The target is an archaeal protein containing a formylmethanofuran dehydrogenase subunit E domain.

Target, whose residues carry no prefix: MKKRLENLSLDEAAKMHGHKGPWLVLGYKAGLRACELLEPDDEMSLYCIAYIPLKTPYTCTLDGIQASAHCTLGKMNIEVRNAKDHNNILFIFINRKTGKKLELRLKPEVAKWIEKMKRVSMREAAKRVEEERLCNLFEEKLYD

Starting antibody Fv, numbered sequentially along its heavy (H:) and light (L:) chains: VH: EVQLVESGGGLVQPGGSLRLSCAASEFTFSDFFLSWVRQAPGKGLEWVSVITEKGRTKYADSVKGRFTISRDSSKNTLYLQMNSLRAEDTAVYYCARDDILIGLDYWGQGTLVTVSS VL: DIQMTQPPSPLFASVGDRVTITCRASQSVFILLAWYQQKPGKAPKLLIYKASTLQSGVPSRFSGSGSETEFTLTISSLQPDDFATYYCQQNNVTPLTFGQGTKVEIK

The two are predicted to dock like this:
């Protein structure tokens, strides 16, 4: 009995979101990492608690997470909580079937780097975030 | 309604063994986490062990190596095999349905284990 | 291990009082905290989970708040049925530790 969990491509996520912004890409990459490490076997396995400032552009990460990790408002397996500022962005992913948890904490310099690039080109900022190694974007803690 | 019923408690000498059972009804127990929690007379609650939906097991340090949690899907029954029992293992043992986000949402009424010479 | 600390028992109160019970974790448990009520000779009963979500069938006079390391259970107007012992429990990491309990007794 095998289940294959497919996610939207980044381009499909961008169509749903309306454009391909760097914060969408950041959330998408966070969700991909959660799937890699937590190994969900269906769309109900993962739960996300997202600590983000409750305003754009930061809330755009939620669309990326929904596309890549299947943590969606419709399934009620994503919970959004306010973070004081962009230095306190944190995504917690939980596999409800195995008990494994992943903490992805955004490195403080990353938000400023993204916004600086965005002022020059939204498209280029999104491309640079897509190409960046995850370990340069997030501090990662895995709980078994 | 969800029900959990423990059995198998009793008096046992130190160094002895005992197996507790927990029968579940109104839910398929292999679709949930299941925990054992104990409470020594007049004391607080102490988590003992959990088995996850996928069959991963975890134990409190105080029982690790002596206790084994397991389940039998065909009987919808959870077990706690307790070996090398000590006086400090004397407690009421509860089984409970568990969820990592919710905690222990349904509890049995408990079974008493007394370890005394 | 994460230590969970509650106020010492007993906590004396009268019917109608607003009662608060605190719970402090030795390290962050985010919102992964539950509150239980236990009466003598009975199994514990889940009241609150995820720090602030009320379990189905629990009276609305019960509420929970807090995150990270500091949590509070509140009974807005104490009823005779509420004299019991209250435990917090963290669900962040094993071992899934409980506070030592706080017994609410009639004044």
């Amino acid at each position: 009995m095998k289940k294959r969990l497919e996610n939207l491509s980044l381009d499909e996520a961008a169509k749903m979101h309306g454009h391909k912004g760097p914060w969408l890409v950041l959330g998408y990459k966070a969700g991909l990492r959660a799937c890699e490490l937590l190994e969900p076997d269906d769309e109900m396995s993962l739960y996300c608690i997202a600590y983000i400032p409750l305003k754009t552009p930061y809330t755009c990460t939620l669309d990326g997470i929904q596309a890549s990790a299947h943590c969606t408002l419709g399934k009620m397996n994503i919970e959004v909580r306010n973070a004081k500022d962009h230095n306190n962005i944190l995504f917690i992913f939980i596999n409800r079937k195995t008990g494994k948890k992943l903490e992805l904490r955004l490195k403080p310099e990353v938000a400023k780097w993204i916004e600086k690039m965005k002022r020059v080109s939204m498209r280029e900022a999104a491309k640079r975030v897509e190409e960046e190694r995850l370990c340069n974007l997030f501090e990662e803690k895995l709980y078994d | 309604e969800v029900q959990l019923v423990e059995s198998g408690g009793g008096l046992v000498q130190p160094g002895g063994s005992l197996r507790l059972s927990c029968a579940a009804s109104e839910f398929t127990f292999s679709d949930f986490f299941l925990s054992w929690v104990r409470q020594a007379p007049g004391k607080g609650l102490e988590w003992v062990s959990v088995i996850t939906e996928k069959g991963r097991t975890k134990y409190a340090d105080s029982v690790k190596g002596r206790f084994t949690i397991s389940r039998d899907s065909s009987k919808n029954t959870l077990y706690l095999q307790m070996n090398s029992l000590r006086a400090e293992d004397t407690a009421v043992y509860y089984c409970a349905r568990d969820d990592i986000l919710i905690g222990l949402d349904y509890w049995g009424q408990g079974t008493l284990v007394t370890v005394s010479s | 291990d994460i230590q969970m600390t509650q106020p010492p028992s007993p906590l004396f109160a009268s019917v109608g009082d607003r009662v608060t019970i605190t719970c402090r974790a030795s390290q962050s448990v985010f919102i992964l905290l539950a509150w239980y009520q236990q009466k003598p000779g009975k199994a514990p009963k889940l009241l609150i989970y995820k720090a602030s979500t009320l379990q189905s069938g629990v009276p609305s006079r019960f509420s929970g708040s807090g995150s990270e390391t500091e949590f509070t259970l509140t009974i807005s107007s104490l009823q005779p049925d509420d004299f019991a012992t209250y435990y917090c429990q963290q669900n962040n990491v094993t071992p899934l530790t409980f506070g030592q309990g706080t017994k609410v007794e009639i004044k």

Every structure and effect described here is computed, and none is confirmed by experiment.

H:E53 rests against K97, while H:K54 touches K97 and T98 and forms a salt bridge with D41. Would a variant with H:E53G and H:K54D outcompete the starting sequence for the target?

Plausibly it would, and it becomes the parent sequence. H:G53 makes a backbone-to-backbone hydrogen bond with K97, and both H:D54 and H:F33 lie against T98. Glycine's flexibility may let the loops fit together well enough to offset the lost salt bridge.

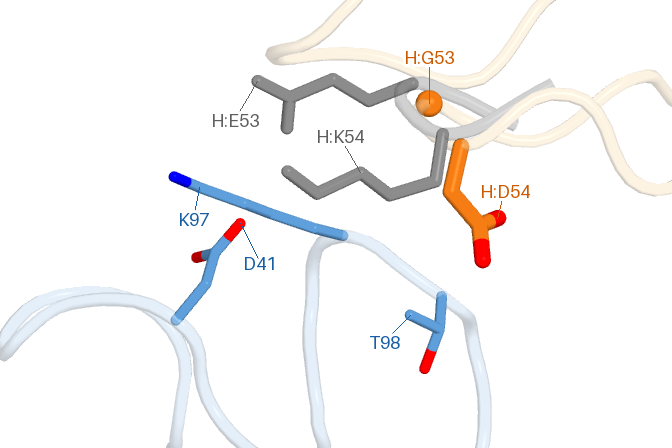
H:E53G and H:K54D near D41, K97 and T98, with old side chains gray, new ones orange and target residues blue. Only one of the repeated predictions is pictured each time, with dashes for its possible hydrogen bonds; a bond that most other predictions lack is treated as absent in the text.

H:F33 covers the target loop from R96 to G99, and H:R56 touches K100 and hydrogen-bonds to the T98 backbone. What do H:F33Y and H:R56K do to affinity?

They lower predicted affinity sharply. H:Y33 bonds to the G99 backbone but gives up the broad packing, H:K56 only grazes D144, and the H:G53 bond disappears. The added hydroxyl may displace the loop, although neither substitution is tested alone.

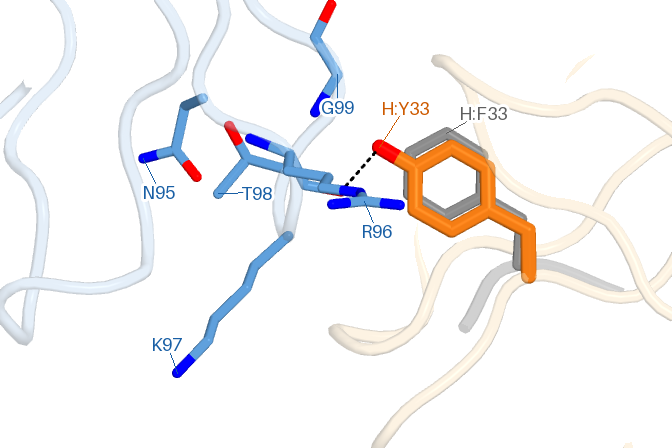
H:F33Y beside target residues N95 to G99.

H:T52 touches T98, while L:K50 hydrogen-bonds to Y47 and pairs with E79. Are H:T52Y and L:K50N good or bad news for binding?

Bad news: predicted binding suffers. H:Y52 reaches G99 as well as T98, but the short, uncharged L:N50 scarcely meets E79. Losing the lysine's polar bonds probably outweighs the extra packing.

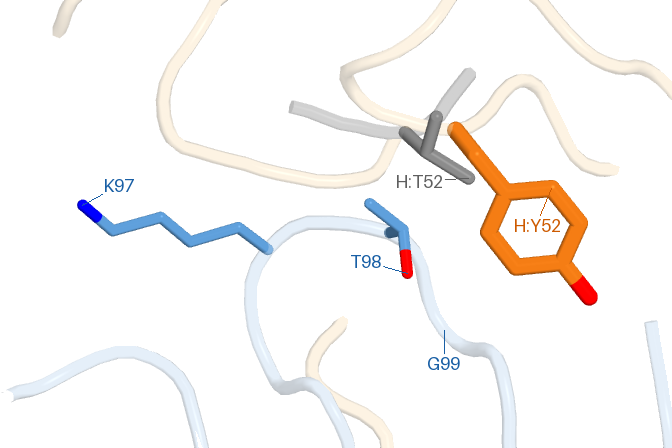
H:T52Y beside K97, T98 and G99.

H:I100 contacts I94, R96 and G99, and L:F30 lies across Y51, L90, I92 and E103. Is a variant with H:I100V and L:F30Y affinity-enhancing, affinity-reducing or neutral?

It is predicted to be neutral, so the parent sequence stays. H:V100 loses G99, while L:Y30 loses Y51 but hydrogen-bonds to E103. Small gains and losses may cancel.

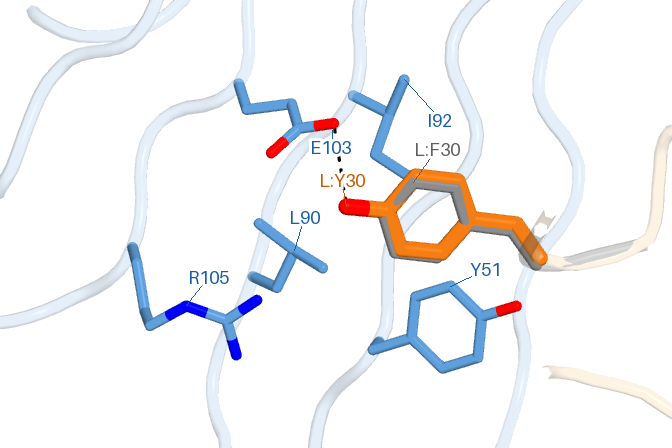
L:F30Y with Y51, L90, I92, E103 and R105.

L:L32 sits against I94, which H:I100 also touches along with R96 and G99. How do H:I100G and L:L32V alter recognition of the target?

Modelled recognition worsens greatly. The variant cannot be placed reliably on the target, so its contacts are unknown. Shrinking both side chains plausibly removes the hydrophobic cover over I94.

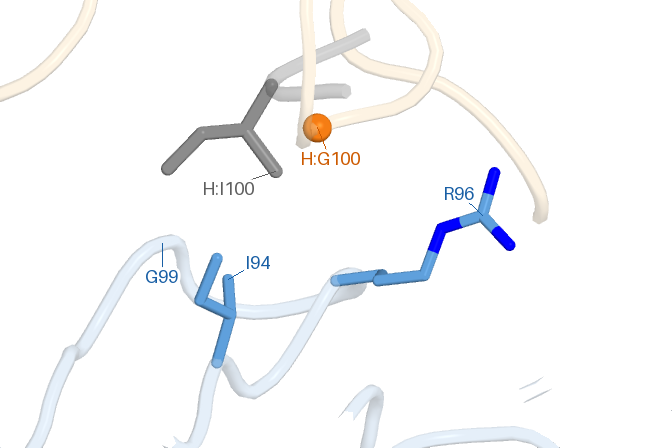
H:I100G with I94, R96 and G99.

H:R56 holds the T98 backbone and touches K100, and H:D99 forms a salt bridge with R96. Would a variant with H:R56L and H:D99Q outcompete the parent sequence?

No, it would plausibly lose by a wide margin. Neither new residue keeps a stable contact, and H:T52, H:G53 and H:D54 all release K97 or T98. Leucine's side chain cannot hydrogen-bond and glutamine has no charge to offer R96, which may loosen the whole loop.

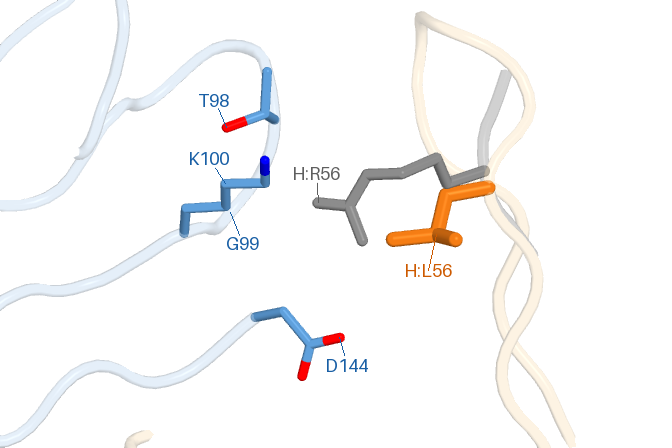
H:R56L with T98, G99, K100 and D144.

L:I31 nestles against I49 and R81, and L:L32 against I94. What do L:I31L and L:L32Q do to affinity?

They lower it in the prediction. L:L31 keeps R81 but loses I49, and polar L:Q32 finds no lasting partner. The target's strand isoleucines seem to need closely fitting nonpolar neighbours.

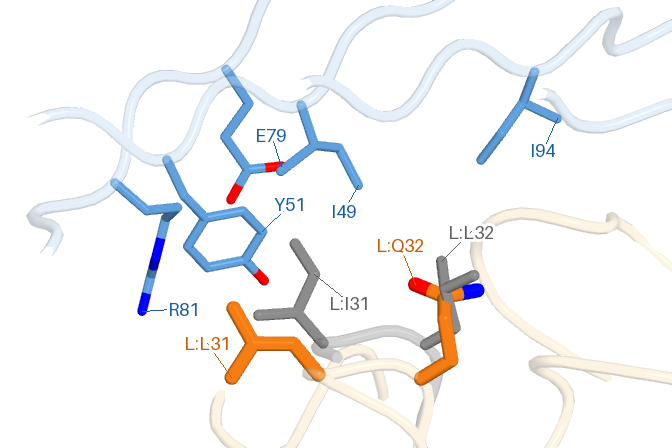
L:I31L and L:L32Q with I49, Y51, E79, R81 and I94.

L:N92 hydrogen-bonds to K101, partly through backbone, while H:R56 contacts T98 and K100. Are H:R56K and L:N92Y good or bad news for binding?

Good news: predicted binding rises, and this becomes the parent sequence. L:Y92 keeps the backbone bond, lays its ring along K101 and hydrogen-bonds to E103. That likely explains the gain, since H:K56 merely sits near the like-charged K100. Tolerance of H:R56K here also casts suspicion on H:F33Y in the earlier pairing.

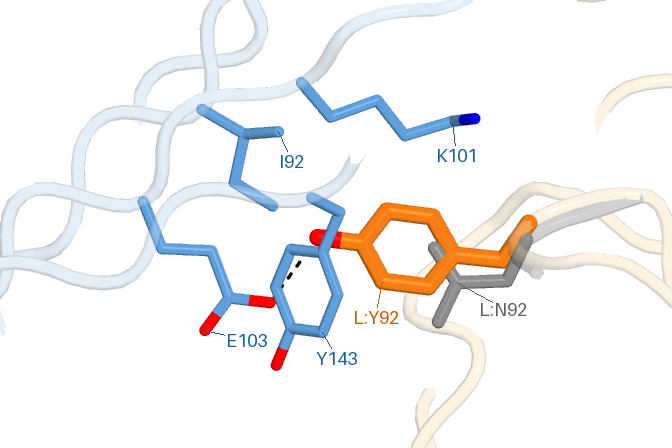
L:N92Y with I92, K101, E103 and Y143.

L:I31 touches I49 and R81, and L:Y92 engages K101 and E103. Is a variant with L:I31G and L:Y92N affinity-enhancing, affinity-reducing or neutral?

It is predicted to reduce affinity. L:G31 hardly reaches R81, L:N92 bonds only to K101, and L:V93 leaves Y143. A new backbone hydrogen bond between L:F30 and R81 apparently cannot repay the lost packing.

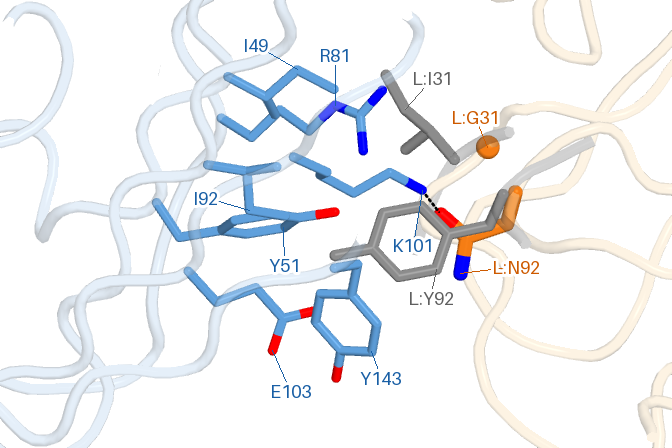
L:I31G and L:Y92N with I49, Y51, R81, I92, K101, E103 and Y143.

H:D99 pairs with R96, and L:F30 spans Y51, L90, I92 and E103. How do H:D99A and L:F30W alter recognition?

Predicted recognition worsens. L:W30 keeps those partners and adds a hydrogen bond to E103, but H:A99 makes no consistent contact. H:G53, H:D54 and H:I100 also let go of K97, T98 and I94, respectively. The missing salt bridge is the likelier cause.

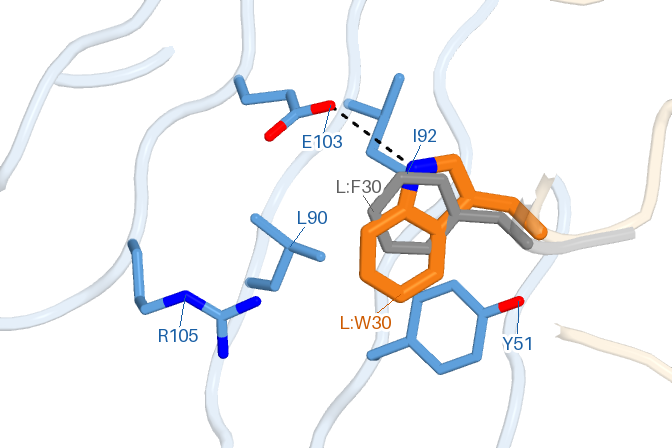
L:F30W with Y51, L90, I92, E103 and R105.

H:T52 now only brushes K97 and T98, and H:K58 hydrogen-bonds to the D144 backbone. Would a variant with H:T52M and H:K58R outcompete the parent sequence?

Plausibly not; they look evenly matched, and the parent sequence stays. H:M52 remains marginal, while H:R58 forms a salt bridge with D144. Exchanging one polar link for another at the target's chain end seems to matter little.

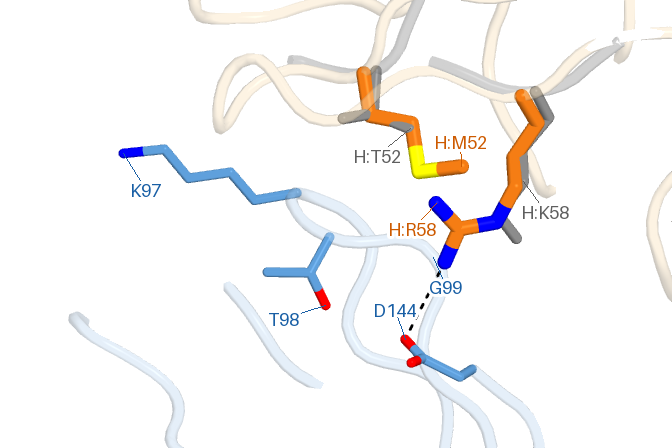
H:T52M and H:K58R with K97, T98, G99 and D144.

H:F33 lies over K97, T98 and G99, and L:Y92 contacts K101 and E103. What do H:F33L and L:Y92D do to affinity?

They lower computed affinity steeply. H:L33 retains only K97, and H:I100 loses R96 and K101. L:D92 pairs with K101 but brings its negative charge close to E103. Losing the rings and adding repulsion probably outweighs the new salt bridges, including one from H:D31 to K97.

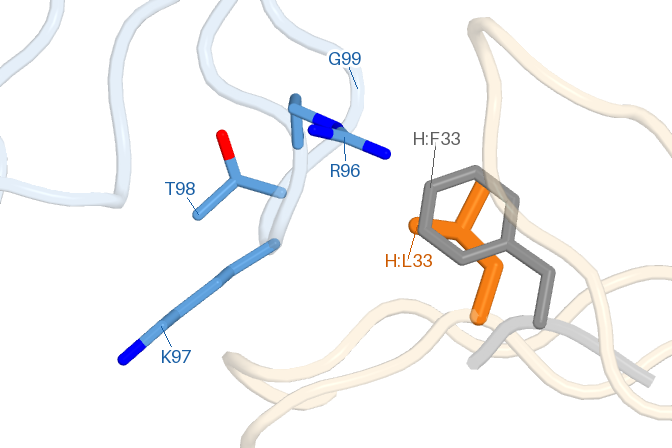
H:F33L beside target residues R96 to G99.

H:D54 touches T98, and L:I31 touches I49 and R81. Are H:D54S and L:I31Y good or bad news for binding?

Neither: predicted binding is about the same, and the parent sequence is kept. H:S54 hydrogen-bonds to the K97 backbone. L:Y31 keeps the old partners, reaches Y51 and bonds to E79, but L:K50 loses its bond to Y47, perhaps cancelling the gains.

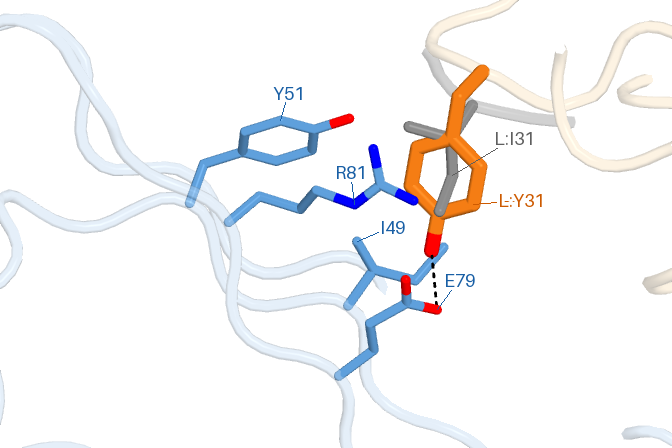
L:I31Y with I49, Y51, E79 and R81.

L:F30 covers Y51, L90, I92 and E103, whereas L:L32 now just skims I94. Is a variant with L:F30H and L:L32F affinity-enhancing, affinity-reducing or neutral?

It is predicted to enhance affinity and becomes the parent sequence. L:H30 keeps I92 and hydrogen-bonds to E103, while L:F32 settles against I49 and I94. Tyrosine and tryptophan at L:30 also bond to E103 without their variants improving, so the better hydrophobic fit of L:F32 is the likelier explanation.

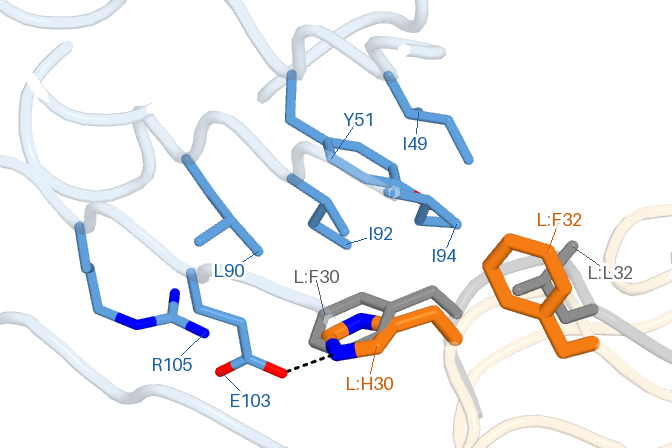
L:F30H and L:L32F with I49, Y51, L90, I92, I94, E103 and R105.

H:L101 rests on Y47 and R96, and L:F32 on I49 and I94. How do H:L101F and L:F32Y alter recognition?

Modelled recognition becomes much worse. H:F101 keeps the same partners, but L:Y32 draws back from both isoleucines. L:I31 loses I49, H:I100 loses K101, and the H:D99 salt bridge breaks. The added bulk may crowd a snug site, where a hydroxyl is also a poor match.

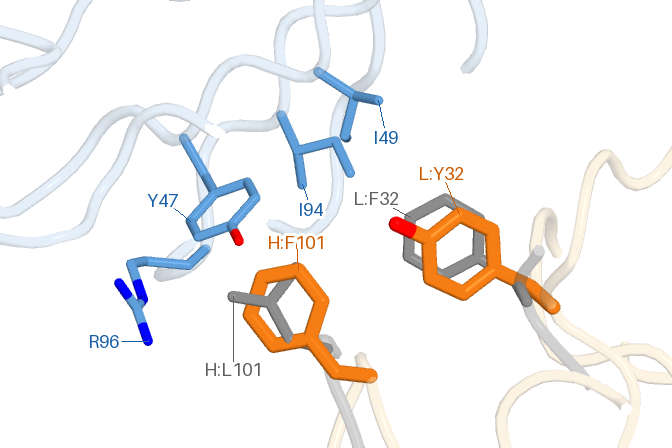
H:L101F and L:F32Y with Y47, I49, I94 and R96.

H:L101 contacts Y47 and R96, and L:I31 contacts I49 and R81. Would a variant with H:L101D and L:I31Q outcompete the parent sequence?

No, it would plausibly fall far behind. H:D101 leaves Y47 and takes over the R96 salt bridge from H:D99, while L:Q31 trades I49 for a hydrogen bond to Y51. H:G53 and H:D54 lose their backbone bonds to K97. These polar groups appear to be poor replacements for nonpolar packing.

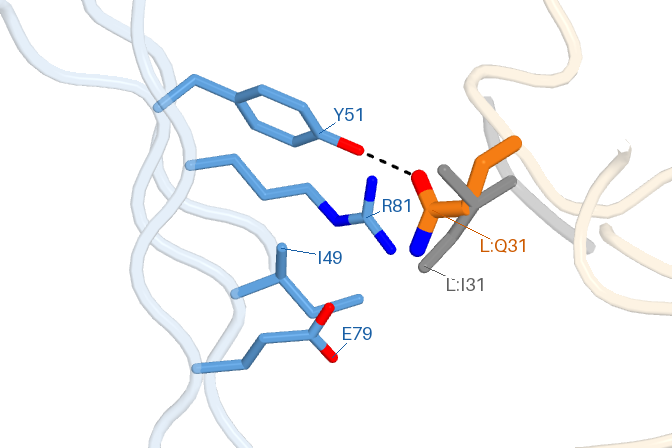
L:I31Q with I49, Y51, E79 and R81.

H:D54 touches T98 and bonds backbone-to-backbone with K97, while L:F32 lies against I49 and I94. What do H:D54E and L:F32H do to affinity?

They lower predicted affinity. The longer H:E54 touches K97 but approaches the like-charged D41, and the backbone bonds to K97 vanish. The smaller, more polar L:H32 makes only glancing contact with the isoleucines. Either could cause the loss, which a new salt bridge from H:K56 to D144 does not offset.

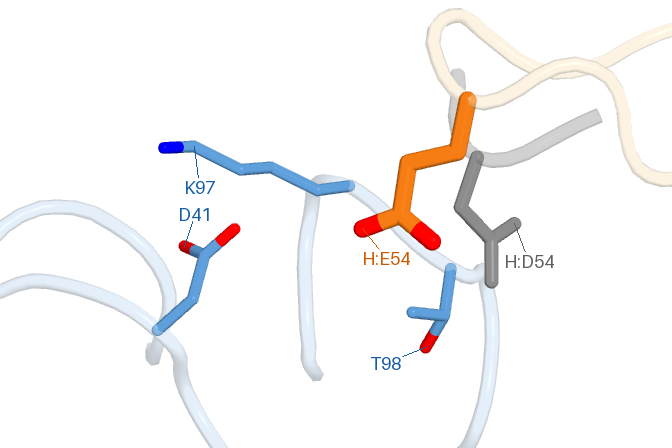
H:D54E with D41, K97 and T98.

The best design overall carries H:E53G, H:K54D, H:R56K, L:F30H, L:L32F and L:N92Y. It is predicted to bind far better than the starting sequence, with a confidently modelled interface.

Final sequence: VH: EVQLVESGGGLVQPGGSLRLSCAASEFTFSDFFLSWVRQAPGKGLEWVSVITGDGKTKYADSVKGRFTISRDSSKNTLYLQMNSLRAEDTAVYYCARDDILIGLDYWGQGTLVTVSS VL: DIQMTQPPSPLFASVGDRVTITCRASQSVHIFLAWYQQKPGKAPKLLIYKASTLQSGVPSRFSGSGSETEFTLTISSLQPDDFATYYCQQNYVTPLTFGQGTKVEIK

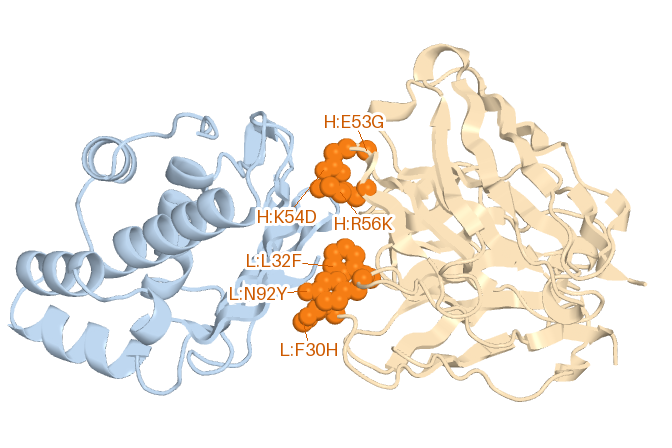
The final complex, with the target pale blue, the binder pale orange and side chains that differ from the start shown as orange spheres.

Because substitutions come in pairs, each position's preference is an inference. On the target's strands, the predictions favor close nonpolar packing: L:F32 over I49 and I94, H:I100 or perhaps valine against I94, L:I31 or perhaps tyrosine against I49, and H:L101 against Y47. Around this patch they favor L:K50 for Y47 and E79, L:Y92 along K101, and a ring at L:30 that covers I92, with histidine in the best design.

At the R96 to G99 loop, they favor the acid H:D99 opposite R96, the flat nonpolar ring of H:F33, and short side chains at H:53 and H:54 that allow backbone bonding to K97. H:52 and H:58 appear more forgiving.

The predictions argue against glycine at L:31 or H:100, polar groups at L:32 or H:101, extra bulk at H:101 and a hydroxyl on H:F33. They also disfavor removing the charge of H:D99 or L:K50, and placing an acid close to E103 or D41.